# Substitutions in an antibody Fv against a bacterial DUF5615 protein

The site on this bacterial DUF5615 domain-containing protein posed a problem of mixed chemistry. Aromatic and small hydrophobic side chains lay among acidic and basic ones, so an antibody Fv had to cover nonpolar surface while accommodating charges of both signs. All structures and binding effects described here were model predictions, not experimental findings.

Target sequence: MRILLDENVDRRLKRDFTGGHEVVTVAEAGWVGKSNGEFLKLAEREFDVLLSTDKGIPHQQNLSGFDLTVLLLRARSNAYEDLAPLMDEVNAALESVESGTVVRISSDR

Starting Fv: VH: QVQLQESGPGLVKPSETLSLTCTVSGSSLDDYFFHWVRQPPGKGLEGLGVIFAGGVTKYNSALMSRVTISKDNSKSQVSLKMSSLTAADTAVYYCARIEVRGSLDVWGQGTTVTVSS VL: DIQMTQSPSSLSASLGDRVTISCSASQGIGKRLNWYQQKPDGTVKLLIYYASNLESGVPSRFSGSGSGTDYTLTISSLQPEDIATYYCQQSHSFTYTFGGGTKLEIK

Backbone model:
Amino acid sequence: MRILLDENVDRRLKRDFTGGHEVVTVAEAGWVGKSNGEFLKLAEREFDVLLSTDKGIPHQQNLSGFDLTVLLLRARSNAYEDLAPLMDEVNAALESVESGTVVRISSDR
Amino acid sequence: QVQLQESGPGLVKPSETLSLTCTVSGSSLDDYFFHWVRQPPGKGLEGLGVIFAGGVTKYNSALMSRVTISKDNSKSQVSLKMSSLTAADTAVYYCARIEVRGSLDVWGQGTTVTVSS
Amino acid sequence: DIQMTQSPSSLSASLGDRVTISCSASQGIGKRLNWYQQKPDGTVKLLIYYASNLESGVPSRFSGSGSGTDYTLTISSLQPEDIATYYCQQSHSFTYTFGGGTKLEIK
Repeated sequence: MRILLDENVDRRLKRDFTGGHEVVTVAEAGWVGKSNGEFLKLAEREFDVLLSTDKGIPHQQNLSGFDLTVLLLRARSNAYEDLAPLMDEVNAALESVESGTVVRISSDR
Repeated sequence: QVQLQESGPGLVKPSETLSLTCTVSGSSLDDYFFHWVRQPPGKGLEGLGVIFAGGVTKYNSALMSRVTISKDNSKSQVSLKMSSLTAADTAVYYCARIEVRGSLDVWGQGTTVTVSS
Repeated sequence: DIQMTQSPSSLSASLGDRVTISCSASQGIGKRLNWYQQKPDGTVKLLIYYASNLESGVPSRFSGSGSGTDYTLTISSLQPEDIATYYCQQSHSFTYTFGGGTKLEIK
């Protein structure tokens, strides 16, 4: 799949993906600083999955109309050391994602 | 409304560097990705590489050591450079815009490059 | 790079015939397969994107199908203007690769 790492996701997570995906950051794509609505329209054109920590995305936008799956990470902080432990669960979720959905992945229950 | 136009030399000598320009009209370069594709005489289409909206590039493996793609947003131009030309690099060269689901929705007319001593 | 194998390399058919062109990828590409028409003058046009979606302005006699590694372009009733070479192309990777092409001629 084509996977976009949102601006708030540490780019070092690229190396923690398994399964032969094409992983690109928002900075590499050239889409830094876009509004959430503008950004989601660009992302759905070129990507299957957005990995983000921005809880605002599912509340501000109706994702059921987008050809995009959002994996929303929730950890103690956005630091690599706090996000990296979630990557096993991210990689498992990627095997069964559906477009227009939000999958929430959290380190703390 | 979106148009792409390739330009460059028609004839180039072996061992020299090819320099091509794709001029984009009716669209900004800021949000879109672009691909260079070539077609040798009597052969199929061959992808060369992509440039992202932010200027980051990825190249097809066969030619990656000789190809450089760049852009100038102020001139609405995407450029291709290919070093160490041989007769095998004789082809029509196209630029194309990447759009919905990674498809190439708008193509230039192509520019013919002949590599001959 | 993902390798694309397209068959047949050439095809001759009568007006009104149903035409089928096959394309296979060296790995699963998740329906990220596009079809292009190249006219004899060299003009290239997108026909089908994401395996089965018809591009705007393309006649409904064109259709696409497939998943995983195997994909098909179908022309339901061949018309004179369909003389062209057809290419499949994968967009699973950003380094785009094409099938070898199918040259379509009318008897």

Numbering ran sequentially along each chain, without an antibody numbering scheme. Antibody residues are marked HC (heavy chain) or LC (light chain), and unmarked residues belong to the target. Each design was built on and compared with the running best, initially the starting Fv.

## Design 1: HC p.Phe33Leu

HC p.Phe33Leu made a far poorer predicted binder. In CDR-H1, HC Phe33 had packed against Ala29, Trp31 and Glu46, whereas the leucine variant could not be placed reliably on the target. Leucine kept the hydrophobicity, so the ring's size or flat shape probably mattered.

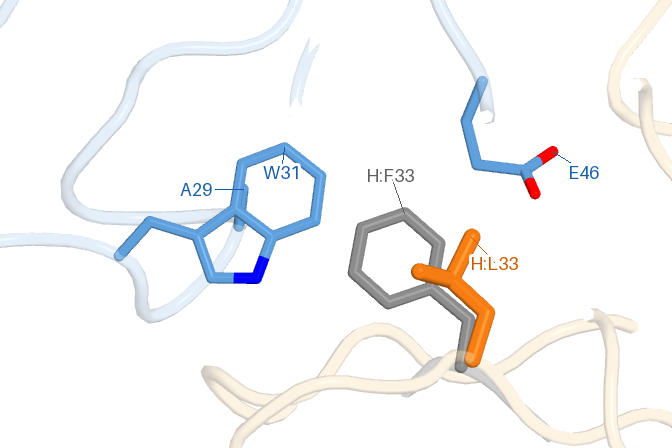
HC p.Phe33Leu near Ala29, Trp31 and Glu46, with the old side chain gray, the new one orange and target residues blue. In every panel, a dashed line is a polar contact in that particular model; a bond that most other predictions lack is treated as absent in the text.

## Design 2: LC p.Phe94Asp

With LC p.Phe94Asp in CDR-L3, the modelled interface deteriorated. The phenylalanine had rested against Arg2, Glu22, Val24 and Phe47. Aspartate formed a salt bridge with Arg2, but gave up the Val24 and Phe47 contacts and sat beside the like-charged Glu22. The new ion pair apparently could not pay for that.

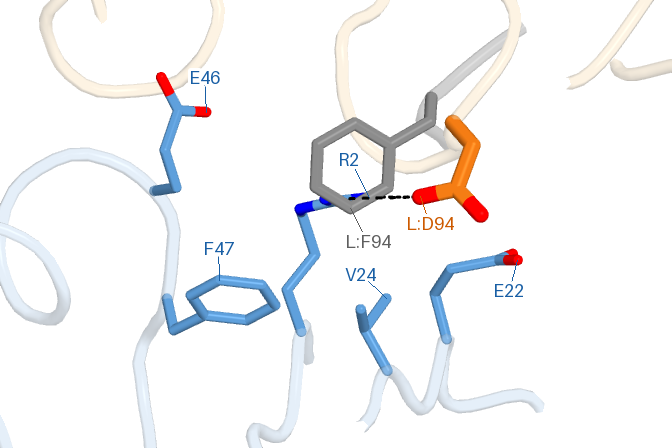
LC p.Phe94Asp with Arg2, Glu22, Val24 and Phe47.

## Design 3: HC p.Asp31Glu/p.Phe33Tyr

Predicted binding was greatly reduced by HC p.Asp31Glu/p.Phe33Tyr. HC Asp31 had paired with Lys34, touched Leu42 and made backbone hydrogen bonds with Trp31 and Arg45. Both substitutions were conservative, adding a methylene and a hydroxyl, yet no dependable binding geometry emerged to show which was responsible.

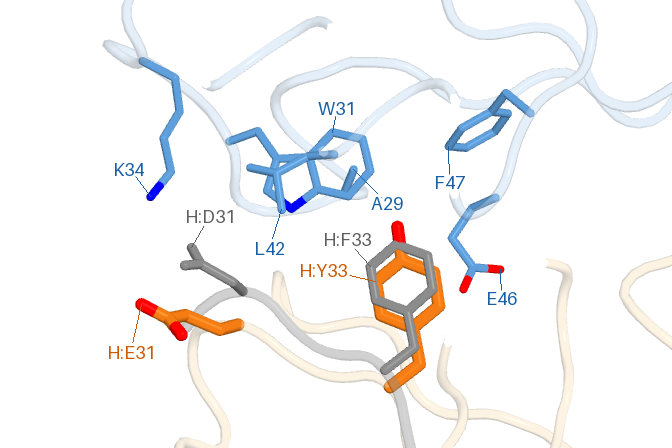
HC p.Asp31Glu/p.Phe33Tyr with Ala29, Trp31, Lys34 and Leu42.

## Design 4: LC p.Arg32Phe

LC p.Arg32Phe in CDR-L1 gave a poorer predicted binder. The arginine had formed a salt bridge with Asp48 while lying against the like-charged Arg2. Phenylalanine packed on both and removed the repulsion, but offered the carboxylate no polar partner, a possible cost.

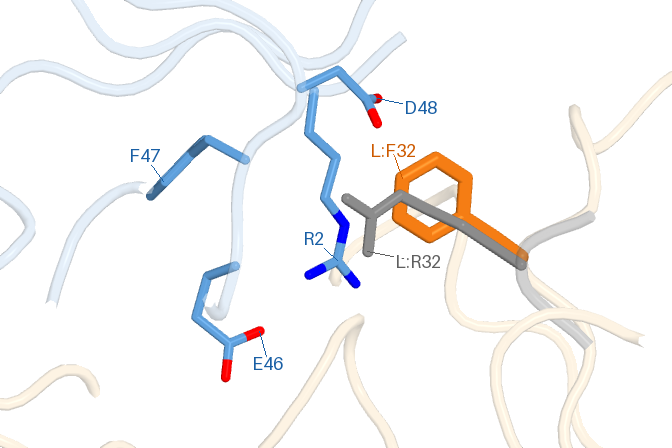
LC p.Arg32Phe with Arg2 and Asp48.

## Design 5: HC p.Phe33Val

The modelled interface deteriorated sharply with HC p.Phe33Val. As with leucine, the complex was too uncertain to assign contacts. A short, branched side chain presumably could not span Ala29, Trp31 and Glu46 as the ring had.

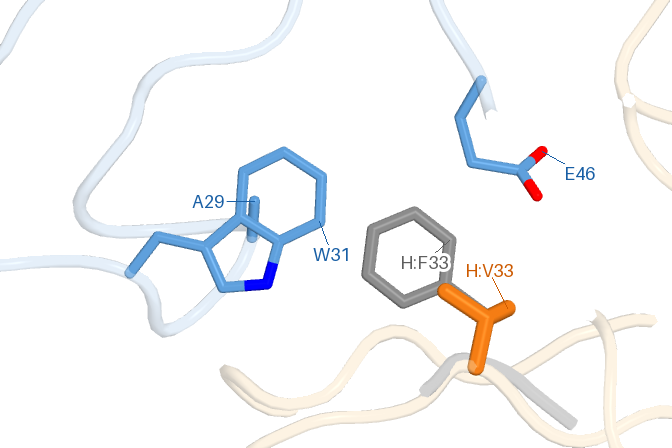
HC p.Phe33Val with Ala29, Trp31 and Glu46.

## Design 6: HC p.Gly54Ser/LC p.Arg32Tyr

HC p.Gly54Ser/LC p.Arg32Tyr improved predicted binding and became the running best. In CDR-H2, serine kept glycine's backbone hydrogen bond with Ala29 and added a bond to the Glu28 backbone. LC Tyr32 packed like the earlier phenylalanine, but its hydroxyl also hydrogen-bonded to Asp48, replacing the salt bridge. Either substitution, or both, could have helped.

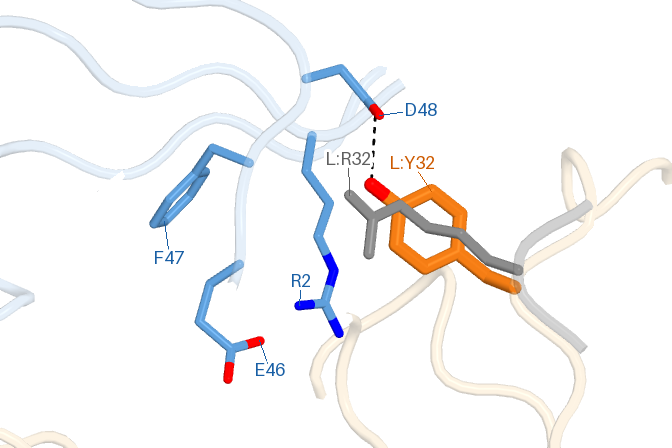
LC p.Arg32Tyr with Arg2 and Asp48.

## Design 7: HC p.Val100Glu

HC p.Val100Glu left predicted binding essentially unchanged and was not kept. This CDR-H3 valine had only grazed Arg45 and Glu46. Glutamate packed against Arg45 without forming a salt bridge, a reminder that neighboring opposite charges need not pair.

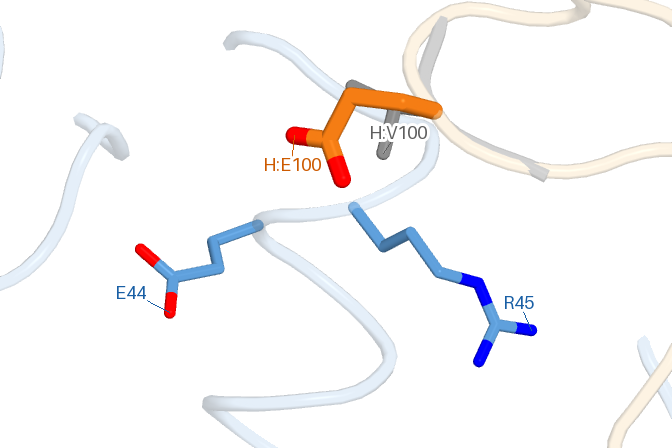
HC p.Val100Glu with Glu44 and Arg45.

## Design 8: LC p.Tyr32Arg/p.Glu55Gln

The modelled interface improved with LC p.Tyr32Arg/p.Glu55Gln, which became the running best and retained HC Ser54. The restored LC Arg32 regained its Asp48 salt bridge, while HC Arg101 lost its own. LC position 55, in CDR-L2, made no consistent target contact before or after. Removing its negative charge might have suited this acid-rich site, but the contacts did not settle the cause.

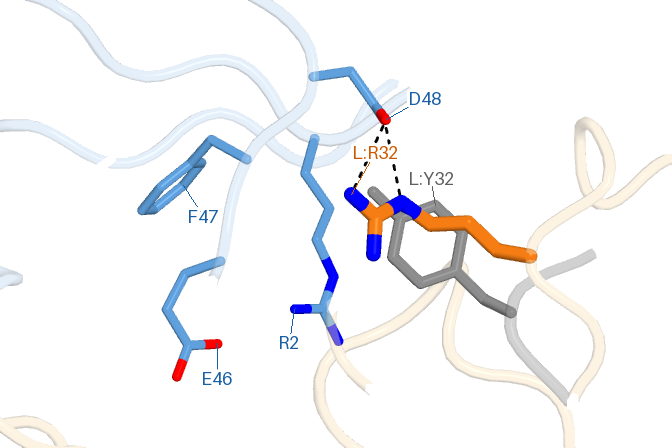
LC p.Tyr32Arg with Arg2 and Asp48.

## Design 9: HC p.Tyr32Ser/p.Phe52Tyr

A much poorer predicted binder resulted from HC p.Tyr32Ser/p.Phe52Tyr. HC Tyr32 in CDR-H1 had packed on Arg45, and the short serine made no lasting contact. In CDR-H2, HC Tyr52 kept phenylalanine's contacts with Val24 and Glu28 but lost Ala29. Either loss of packing could have contributed.

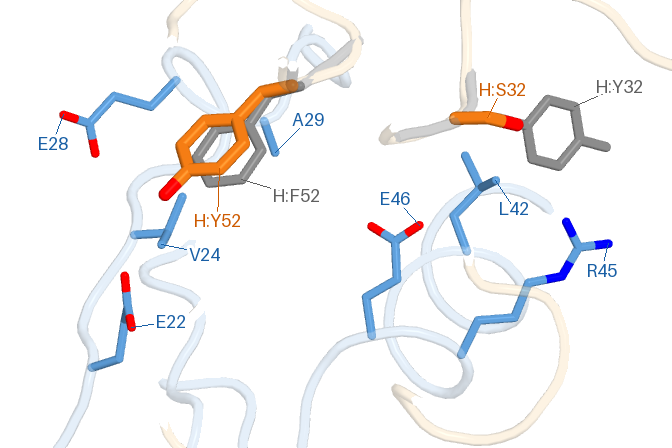
HC p.Tyr32Ser/p.Phe52Tyr with Val24, Glu28, Ala29 and Arg45.

## Design 10: HC p.Tyr32His

HC p.Tyr32His reduced predicted binding. Histidine hydrogen-bonded to Arg45 in place of tyrosine's packing, and the backbone bond between HC Gly102 and Arg45 disappeared. Broad contact with this arginine seemed more valuable than a side-chain hydrogen bond.

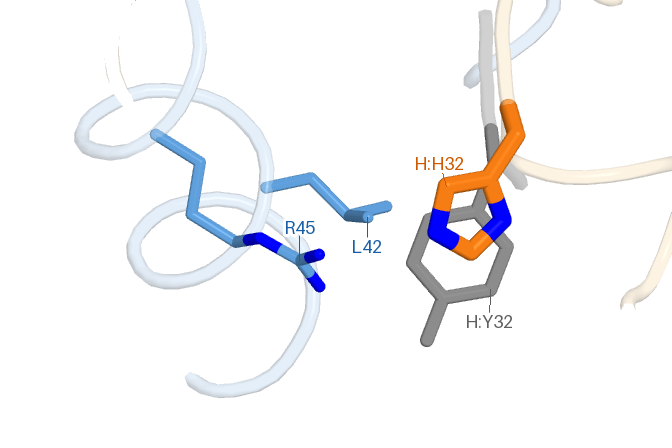
HC p.Tyr32His with Leu42 and Arg45.

## Design 11: HC p.Asp31Leu/p.Phe33Trp

With HC p.Asp31Leu/p.Phe33Trp, predicted binding was severely reduced. Leucine forfeited the Lys34 salt bridge and only brushed Trp31 and Lys34. Tryptophan kept the ring's packing and hydrogen-bonded to the Ala29 backbone, but HC Ala53 and HC Ser54 lost their backbone bonds to that residue. The larger ring may have displaced CDR-H2, although the two substitutions were not separated.

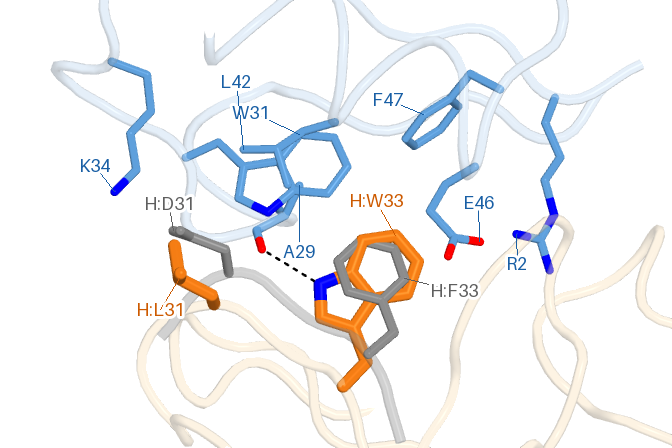
HC p.Asp31Leu/p.Phe33Trp with Ala29, Trp31, Lys34 and Glu46.

## Design 12: HC p.Phe52Trp/LC p.Ser91Lys

HC p.Phe52Trp/LC p.Ser91Lys was also a far poorer predicted binder. Like tyrosine, HC Trp52 touched Val24 and Glu28 but lost Ala29. LC Lys91 in CDR-L3 preserved serine's backbone hydrogen bond to Arg2, while HC Arg101 lost its backbone bond with Arg45. Extra bulk at either position may have disturbed the fit.

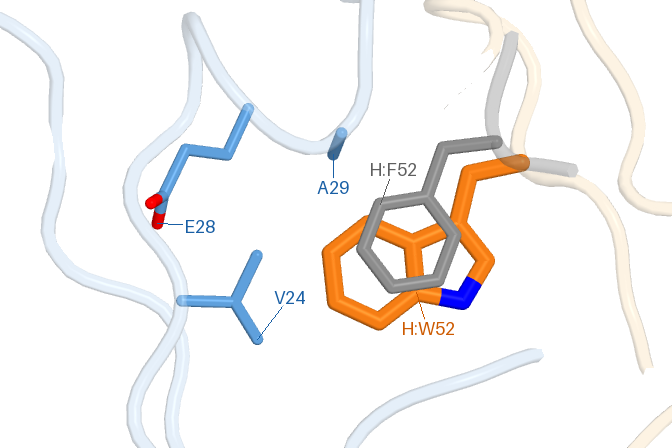
HC p.Phe52Trp with Val24, Glu28 and Ala29.

## Design 13: HC p.Ile98Thr

Predicted binding improved with HC p.Ile98Thr, which became the running best. This CDR-H3 isoleucine had pressed a nonpolar side chain against Glu46. Threonine, also beta-branched, offered a hydrogen bond instead, probably a better match for a carboxylate. HC Arg101 also recovered its Asp48 salt bridge, although HC Lys58 lost one with Glu22.

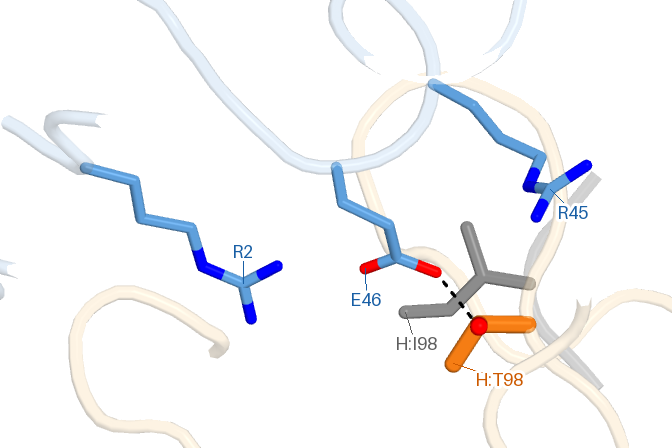
HC p.Ile98Thr with Arg2, Arg45 and Glu46.

## Design 14: HC p.Tyr32Arg

HC p.Tyr32Arg made no appreciable difference to predicted binding, so the tyrosine stayed. Arginine still packed on Arg45 despite their like charges, though the HC Asp31 salt bridge with Lys34 was lost. Guanidinium groups can stack, and retained packing may explain why arginine was tolerated where histidine was not.

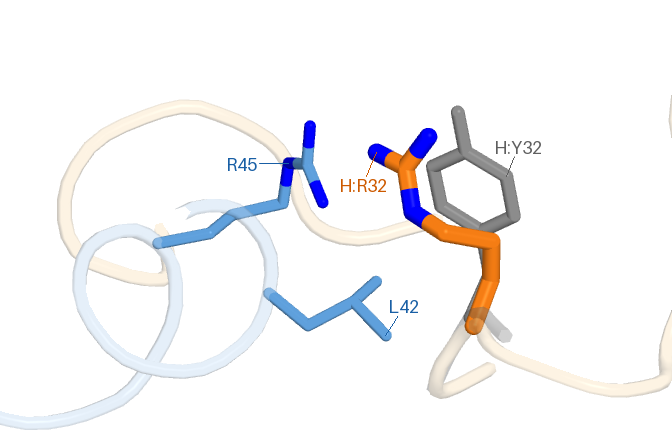
HC p.Tyr32Arg with Leu42 and Arg45.

## Design 15: LC p.Arg32Gly/p.Ser93Arg

The modelled interface held about level with LC p.Arg32Gly/p.Ser93Arg, and neither substitution was kept. Glycine gave up the Arg2 and Asp48 contacts. In CDR-L3, where serine had scarcely reached the target, LC Arg93 packed on Glu22 and hydrogen-bonded to the Gly20 and His21 backbone. Gains and losses may have cancelled.

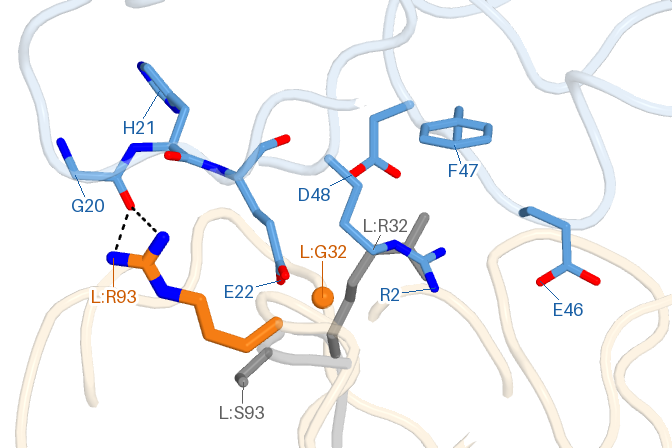
LC p.Arg32Gly/p.Ser93Arg with Arg2, Gly20, His21, Glu22 and Asp48.

## Design 16: HC p.Thr98Arg/LC p.Arg32Lys

HC p.Thr98Arg/LC p.Arg32Lys greatly reduced predicted binding. HC Arg98 replaced threonine's hydrogen bond with a salt bridge to Glu46, but brought positive charge near Arg2. LC Lys32 touched Asp48 without pairing with it, and HC Arg101 lost both its Asp48 salt bridge and its Arg45 backbone bond. Crowding and repulsion were plausible causes, though neither substitution was tested alone.

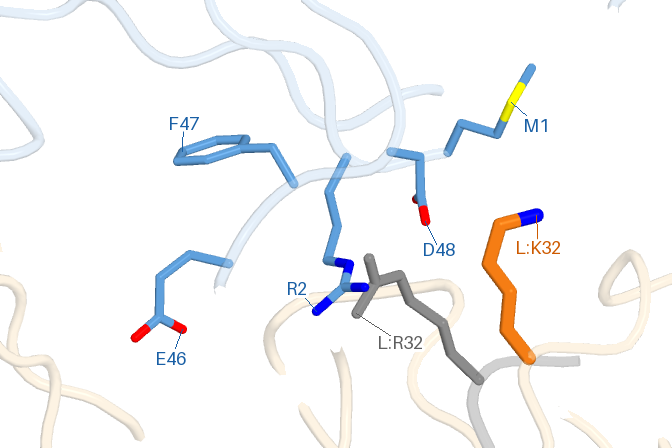
LC p.Arg32Lys with Arg2 and Asp48.

## The resulting Fv and the target's preferences

Design 13 was the best overall, a far better predicted binder than the starting Fv, with a confidently modelled interface. It carried HC p.Gly54Ser/p.Ile98Thr and LC p.Glu55Gln, with LC position 32 back at arginine.

Final Fv: VH: QVQLQESGPGLVKPSETLSLTCTVSGSSLDDYFFHWVRQPPGKGLEGLGVIFASGVTKYNSALMSRVTISKDNSKSQVSLKMSSLTAADTAVYYCARTEVRGSLDVWGQGTTVTVSS VL: DIQMTQSPSSLSASLGDRVTISCSASQGIGKRLNWYQQKPDGTVKLLIYYASNLQSGVPSRFSGSGSGTDYTLTISSLQPEDIATYYCQQSHSFTYTFGGGTKLEIK

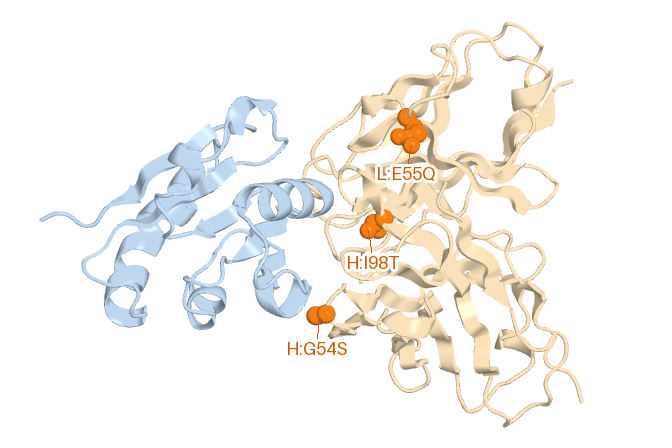
The final complex, with the target pale blue, the Fv pale orange and side chains differing from the start as orange spheres.

The predictions favored phenylalanine at HC 33 against Ala29, Trp31 and Glu46, and at LC 94 against Val24 and Phe47. They also supported keeping HC Phe52 over Val24 and Ala29 and HC Asp31 beside Lys34, although those positions were only changed in pairs. HC 32 did best with a side chain able to pack on Arg45, either tyrosine or arginine.

Small hydroxyl side chains suited the polar contacts: threonine at HC 98 for Glu46 and, less certainly, serine at HC 54 for the Glu28 backbone. HC Arg101 and LC Arg32 paired with Asp48, though the latter was dispensable when LC Arg93 was introduced. LC Gln55 accompanied a predicted gain without a direct contact.

The predictions argued against smaller aliphatic residues at HC 33, histidine at HC 32, phenylalanine at LC 32 and aspartate at LC 94. Every design with a larger ring side chain at HC 33 or HC 52 also fared much worse, always alongside another substitution. Above all, the models favored preserving the existing packing and backbone hydrogen bonds over trading them for a new salt bridge.